Shaping a minibinder against 6-carboxy-5,6,7,8-tetrahydropterin synthase

A surface rich in histidines and glutamates, with only scattered hydrophobic side chains, poses a chemical problem: a binder must bury what nonpolar area it can without stranding polar groups away from water. The bacterial enzyme 6-carboxy-5,6,7,8-tetrahydropterin synthase presented such a site to an 80-residue helical minibinder.

Target sequence: MDIFRAFTFEAAHMLPEVPEGHKCRRLHGHSFRAEIHVTGPVDEKGWVMDFAEITQAWQPLHNVLDHHYLNEVEGLENPTSENIARWIWERLKPELPGLSKIALHETCEAGCIYEGE

Starting binder sequence: RHYPETPAELEASNRAGARVVQRLLTDIDEAQRAGRLTPRQRRLAAVIRRFFEEQLLVDPVLRRAYSPDDLRFMRRVLFQ

Computed backbone of the complex, before any changes:
């Protein structure tokens, strides 16, 4: 059984590895949406886990990402959606062993799905 | 990769960027006034100064996301 919580954060970034003249090479902002998915068996209470545990694990990442310039965050020097999703995974997986998917959206219509290795 | 493709997406991106920039400058201003500006904050201020000079001043669509008060604040913090 797979469950999730969704979180939002606002951040600015630029993509240093795109060609010169590409608009993403300029500083710009997004309201990002991250879905944090956890999988596991349903227990005797009818739960995979308490949703609050996902929220608690997310809070330190929220404090680092929200209202920040992502390129200055350690490990996000090239802050593509793919790299942000991996960065999130690496920091949540130890706290949430059942972590199964990160779905990260830069807009309502565009995003990245990362399921780990 | 997915730069805003529509006028509405561009406006939303510019507004999100403005909220972030003003929050970062508020923190930098506080650190400068306290005499506790870090090397990281100095580099961040330089990034925002370049953004102001190279993007904000030359792009009237982007500039709409910033009030006159926002622009005065940015000038004060970045160029004092």
């Amino acid at each position: 059984m797979d469950i999730f919580r969704a979180f939002t954060f606002e951040a600015a970034h630029m993509l240093p590895e795109v060609p010169e003249g590409h608009k993403c090479r300029r500083l710009h902002g997004h309201s990002f949406r991250a879905e944090i998915h956890v999988t596991g068996p349903v227990d005797e209470k009818g739960w995979v886990m308490d949703f609050a545990e996902i929220t608690q694990a997310w809070q330190p990442l929220h404090n680092v990402l929200d209202h920040h310039y992502l390129n200055e965050v350690e490990g996000l020097e090239n802050p593509t959606s793919e790299n942000i999703a991996r960065w999130i995974w690496e920091r949540l997986k130890p706290e949430l062993p059942g972590l199964s998917k990160i779905a990260l959206h830069e807009t309502c219509e565009a995003g990245c799905i990362y399921e780990g290795e | 990769r997915h730069y805003p493709e529509t006028p509405a997406e561009l406006e939303a991106s510019n507004r999100a960027g403005a909220r972030v920039v003003q929050r970062l400058l508020t923190d930098i201003d506080e650190a400068q006034r306290a005499g506790r500006l870090t090397p990281r904050q100095r580099r961040l201020a330089a990034v925002i100064r370049r953004f102001f000079e190279e993007q904000l001043l030359v792009d009237p669509v982007l500039r709409r996301a910033y009030s006159p008060d926002d622009l005065r604040f940015m000038r004060r913090v970045l160029f004092q």

All structures and binding outcomes here were computed predictions, not measurements. Each design was made by mutating the running best, initially the starting binder, and was compared with it.

1. With A16→T + R36→L + F51→W on the binder, predicted affinity fell far below the running best. In helix 1, T16 added target E10 and G29 to alanine's contact with target H30. W51 in helix 2 still lay against target L27, and loop position 36 stayed clear of the interface. Binder Y3, L44 and Q55 lost contacts, but no single mutation could be blamed.

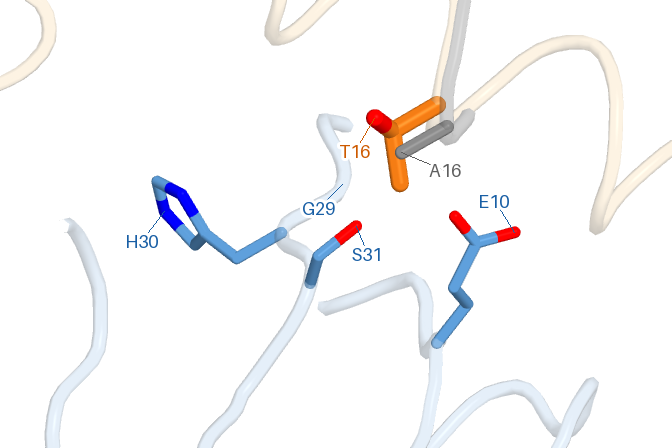
A16→T near target E10, G29, H30 and S31, with the old side chain gray, the new one orange and target residues blue. Here and below, any dashes link polar atoms that lie close in one sampled model; the text counts only contacts that most of the models share.

2. A16→Q + V21→M + L24→Y was predicted to be a large setback. All three helix 1 side chains reached further: Q16 hydrogen-bonded to target H30 and S31, M21 met target L27, and Y24 hydrogen-bonded to target Y69 and E72. However, binder V20 left target E10 and binder L44 left target Y69, suggesting that the added bulk disturbed existing packing.

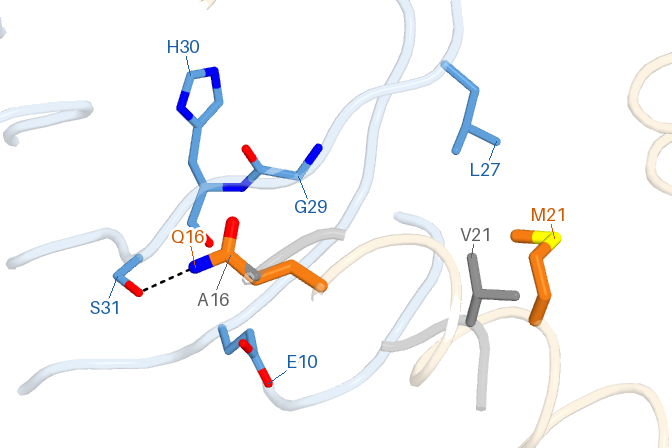
A16→Q and V21→M near target E10, L27, G29, H30 and S31.

3. Y3→F + G17→D + R23→Y was unfavorable for predicted binding. The binder adopted another pose, losing the packing of Y3 against target K23 and C24 and of R23 against target H67. None of the new side chains found a steady partner. An aspartate may have been hard to accommodate where glycine had grazed target G29.

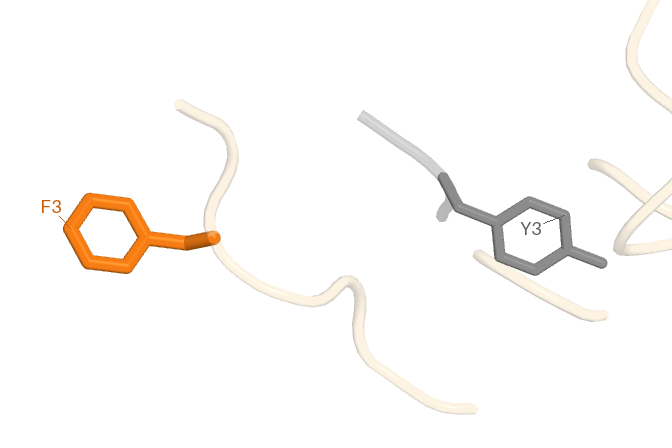
Y3→F, with the old binder overlaid on the new pose and no target residue near enough to draw.

4. The predicted consequence of G17→L was strengthened binding. Glycine in helix 1 had scarcely reached target G29, whereas leucine rested against target L27, H28 and G29. It probably filled an empty space with nonpolar surface, and leucine also favors a helix more than glycine does. Although binder L24 slipped off target H68, this design became the running best.

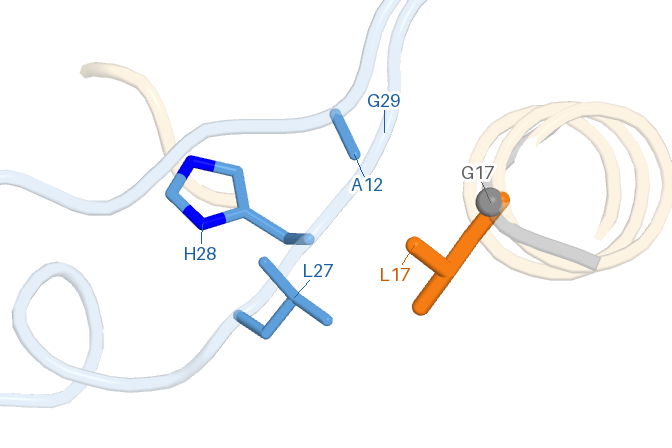
G17→L near target A12, L27, H28 and G29.

5. Introducing Q55→H was predicted to lower binding. This helix 2 glutamine had touched target R26 and L27 and hydrogen-bonded to the latter's backbone. Histidine kept only the contact with target R26, and binder R19 lost its packing against target E10. The flexible amide apparently fitted this target loop better than a ring.

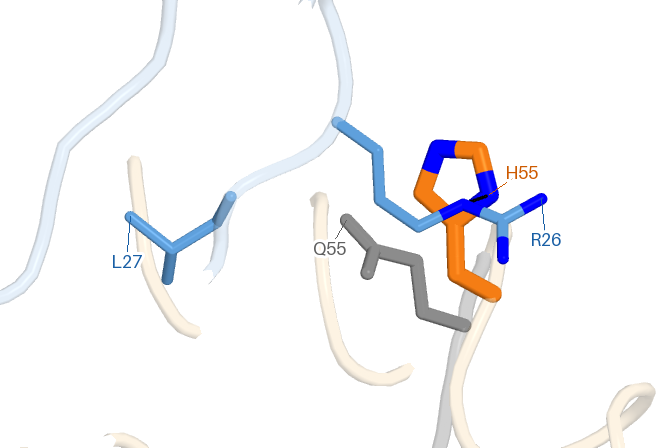
Q55→H near target R26 and L27.

6. With H2→R + A16→L + L24→T, computed affinity decreased sharply. In the binder's N-terminal loop, position 2 exchanged target L15, T80 and H28 for target H30 and E106. L16 spread across the target strands around H30, while T24 had no lasting contact. Binder R19 and V20 both lost packing against target E10, perhaps crowded out by the leucine.

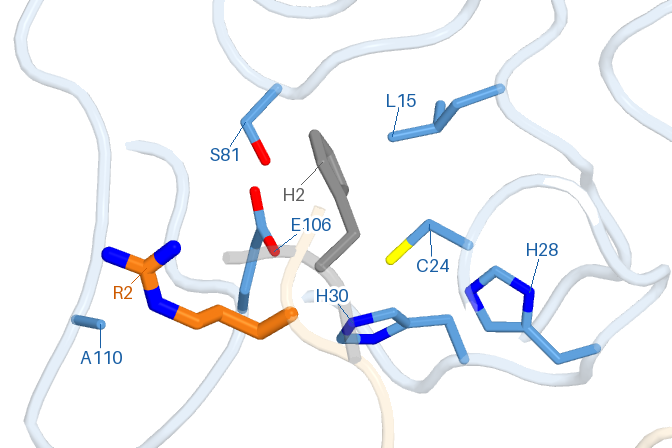
H2→R near target L15, C24, H28, H30, S81, E106 and A110.

7. E9→K + V20→A + R40→T was a major predicted setback. V20 had nestled among target E10, A11, A12, H67 and H68. In the altered pose neither A20 nor K9 engaged the target, and position 40 moved from near target E72 to target H67 and H68. Trimming the valine plausibly removed an anchor, although its effect was not isolated here.

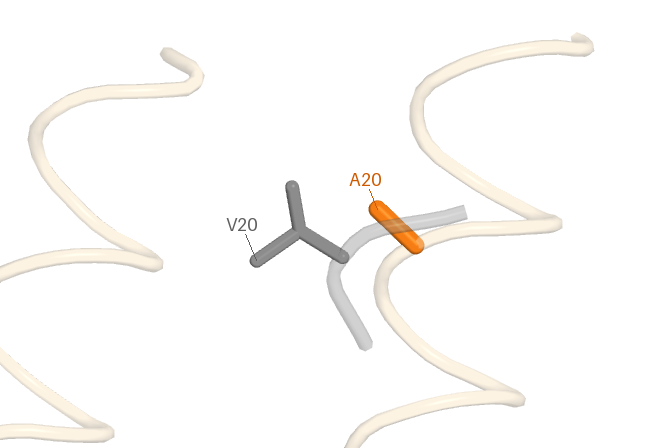
V20→A, with the old binder overlaid on the new pose and no target residue near enough to draw.

8. E9→K + A16→V + R40→K was neutral for predicted binding. K9 turned a like-charge approach to target E109 into a salt bridge, V16 added packing against target E10 and G29, and K40 hydrogen-bonded to the backbone of target E72. Binder R19 lost packing against target E10. The attractive-looking additions brought no net gain and were not carried forward.

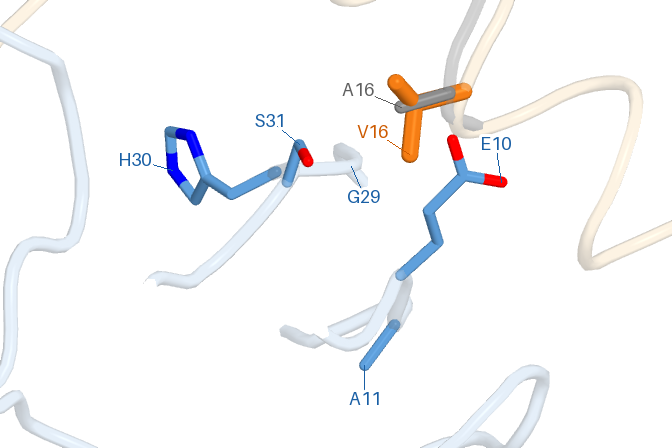
A16→V near target E10, A11, G29, H30 and S31.

9. The computed consequence of E9→V + L17→A + F51→Y was greatly weakened binding. The binder could not be placed reliably, so no new contacts could be read. Losing the leucine that covered target L27, H28 and G29 was a reasonable suspect, given its earlier benefit.

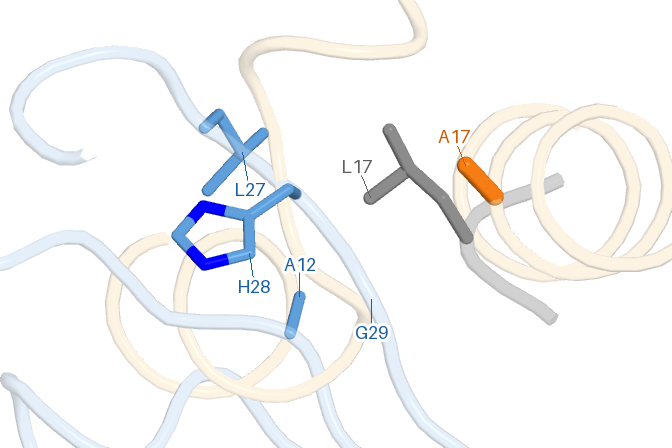
L17→A, with the variant overlaid on the earlier pose near target A12, L27, H28 and G29.

10. Introducing R1→Q + L44→A + V47→G was expected to lower binding substantially. The salt bridge from binder R1 to target E82 became a hydrogen bond, and positions 44 and 47 in helix 2 all but lost target Y69. Weaker charge pairing, a less covered aromatic ring and a flexible glycine within the helix could each have contributed.

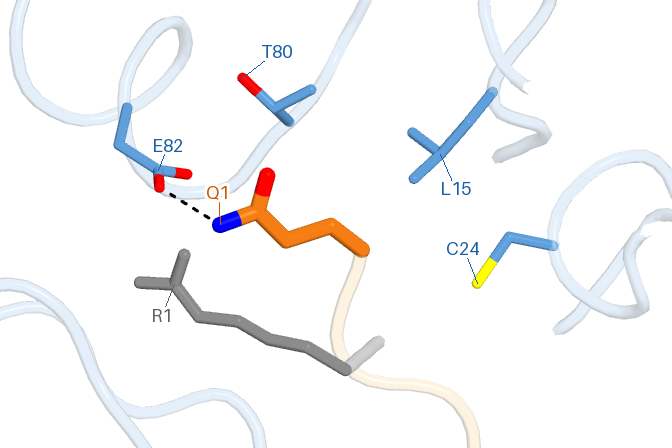
R1→Q, with the old binder overlaid on the new pose near target L15, C24, T80 and E82.

11. With R1→Q + E9→I + V20→I, modelled affinity dropped far below the running best. The pose changed and none of the new residues held a contact, so both the salt bridge to target E82 and the valine's packing disappeared. Isoleucine may have been too large for the valine's niche, but the accompanying mutations left that uncertain.

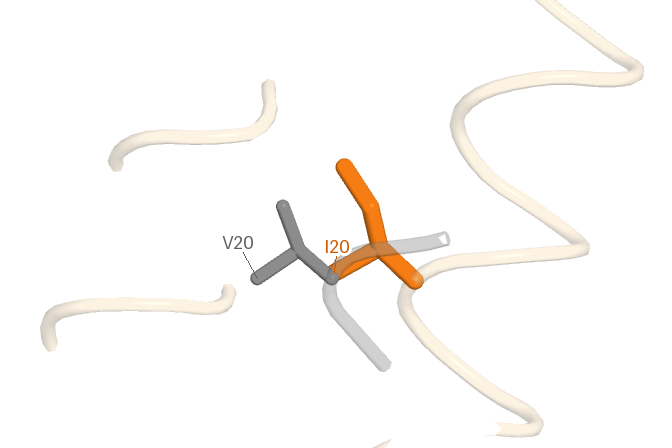
V20→I, with the old binder overlaid on the new pose and no target residue near enough to draw.

12. F51→W was predicted to be a wash. The larger ring lay against target L27 as phenylalanine had, suggesting that either could cover this leucine. Binder Q55 switched its hydrogen bond from the backbone of target L27 to target R26. The running best was unchanged.

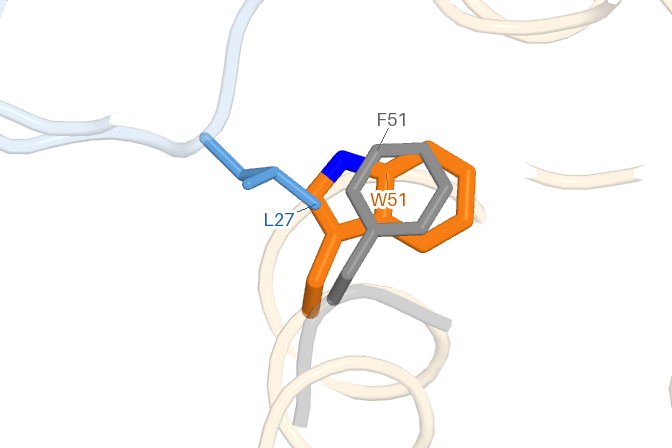
F51→W near target L27.

13. Y3→E was strongly unfavorable for predicted binding. Tyrosine in the N-terminal loop had leaned on target K23. Glutamate might have paired with that lysine, yet it found no steady partner and the pose shifted. The position seemed to depend on tyrosine's packing, which an opposite charge could not replace.

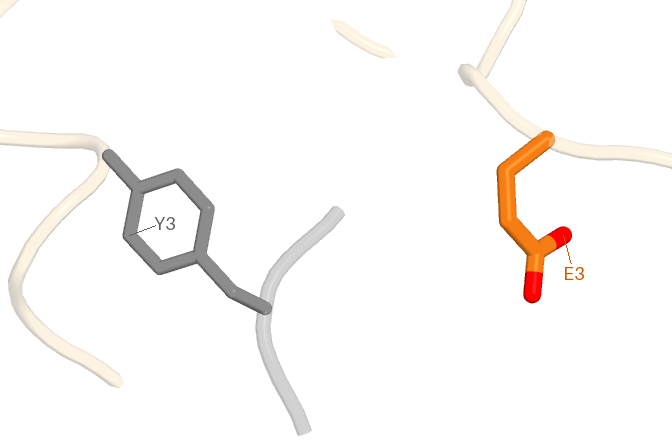
Y3→E, with the old binder overlaid on the new pose and no target residue near enough to draw.

14. The modelled consequence of L44→V + F51→W + P68→D was strengthened binding. V44 kept target Y69 and added target E72, W51 stayed on target L27, and position 68 in binder helix 4 remained outside the interface. Binder R40 gained packing and a hydrogen bond to the backbone of target E72, while binder L24 regained target H68. The shorter valine may have let helix 2 settle closer, although it was not tested alone. All three mutations entered the running best.

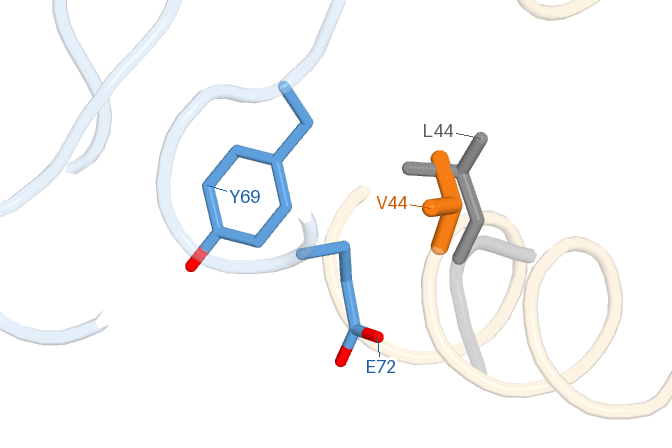
L44→V near target Y69 and E72.

15. Introducing L24→P was predicted to lower binding. Leucine's packing against target H68 gave way to a glancing contact with target H67, and binder L17 lost target G29. Proline lacks a backbone amide hydrogen, so it may have distorted helix 1 as well as shortening the side chain's reach.

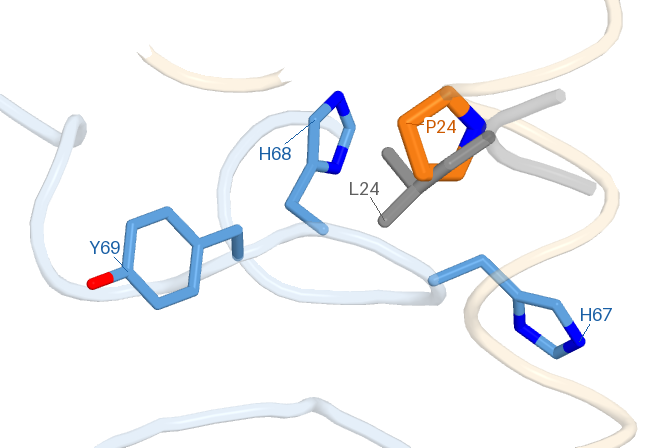
L24→P near target H67, H68 and Y69.

16. With R40→K + R43→M + V47→Q, predicted affinity decreased. K40 kept the hydrogen bond to the backbone of target E72 but lost the packing, and M43 gave up arginine's salt bridge to the same glutamate. Q47 still touched target Y69, now with a polar side chain. Helix 2 probably lost some charge or nonpolar complementarity.

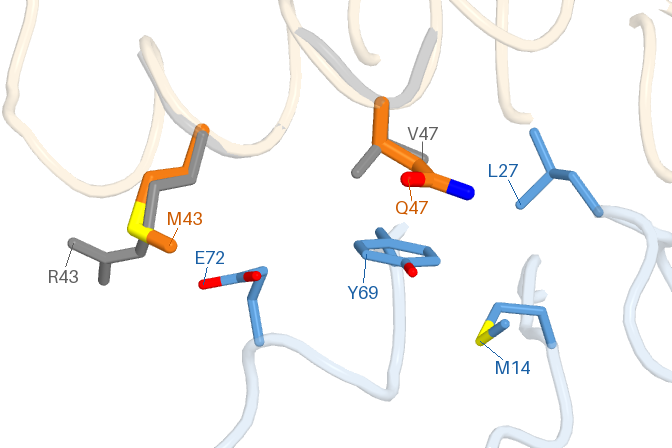
V47→Q and R43→M near target M14, L27, Y69 and E72.

17. V20→A was a predicted setback. Valine had spanned target E10, A11, A12 and H67, whereas alanine reached only target A11. Binder H2 also lost its hold on target H30 and E106. This single mutation supported the inference that valine's branched side chain bridged the target strand and the neighboring loop.

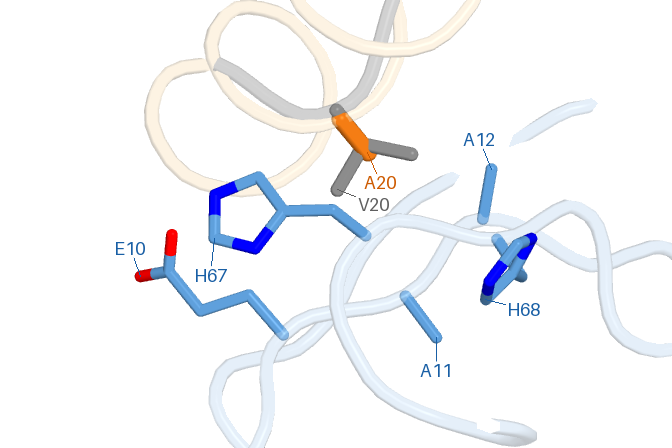
V20→A near target E10, A11, A12, H67 and H68.

18. S13→Q was neutral for computed binding. The helix 1 serine's hydrogen bond to the backbone of target G29 was replaced by packing against target H28, and binder H2 lost its backbone hydrogen bond to target H30. Either those bonds mattered little or the new packing compensated. Serine was retained.

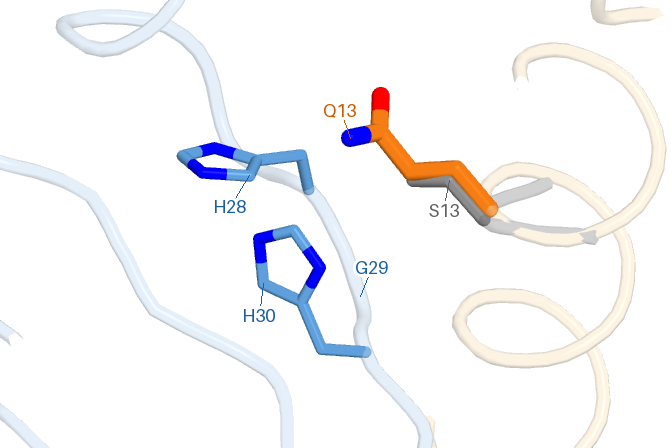
S13→Q near target H28, G29 and H30.

19. The predicted consequence of R19→H + V44→M + W51→Y was much weaker binding. H19 reduced the salt bridge with target E10 to a hydrogen bond, M44 kept target Y69 but lost target E72, and Y51 still met target L27. Binder L17, L24 and R40 also lost contacts, suggesting that the combination loosened both interface helices.

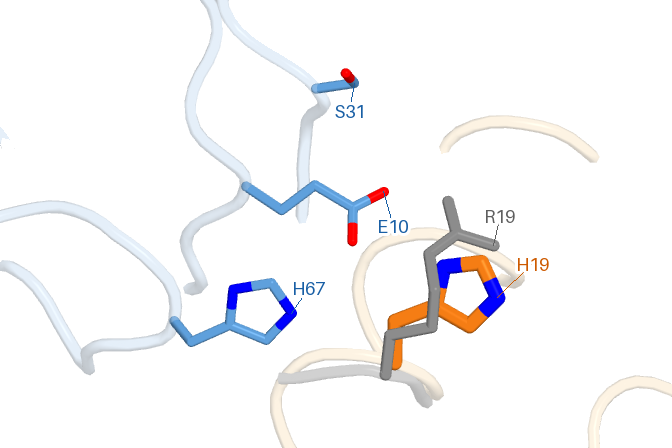
R19→H near target E10, S31 and H67.

The overall best was design 14, which carried G17→L + L44→V + F51→W + P68→D. It was predicted to bind far better than the starting binder, with a confidently modelled interface.

Final binder sequence: RHYPETPAELEASNRALARVVQRLLTDIDEAQRAGRLTPRQRRVAAVIRRWFEEQLLVDPVLRRAYSDDDLRFMRRVLFQ

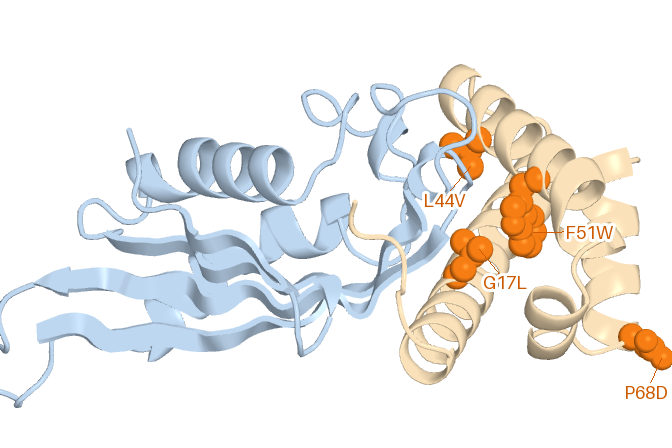
The final complex, with the target pale blue, the binder pale orange and side chains that differ from the start as orange spheres.

The predictions favored a nonpolar face on binder helix 1: leucine at 17 against target L27, H28 and G29, valine at 20 between the target's E10–A12 strand and H67, and leucine at 24 against target H68. On helix 2 they favored compact hydrophobic residues at 44 and 47 over target Y69, phenylalanine or tryptophan at 51 over target L27, and glutamine at 55 beside target R26. In the N-terminal loop they favored tyrosine at 3 against target K23 and C24.

Around this packing, binder R1, R19 and R43 paired with target E82, E10 and E72, respectively, although these arginines were only replaced in combinations. The predictions argued against shrinking binder position 20 or placing proline at 24, glutamate at 3 or histidine at 55. Less directly, they argued against long side chains at 16, whose extra contacts came in designs that lost established packing nearby.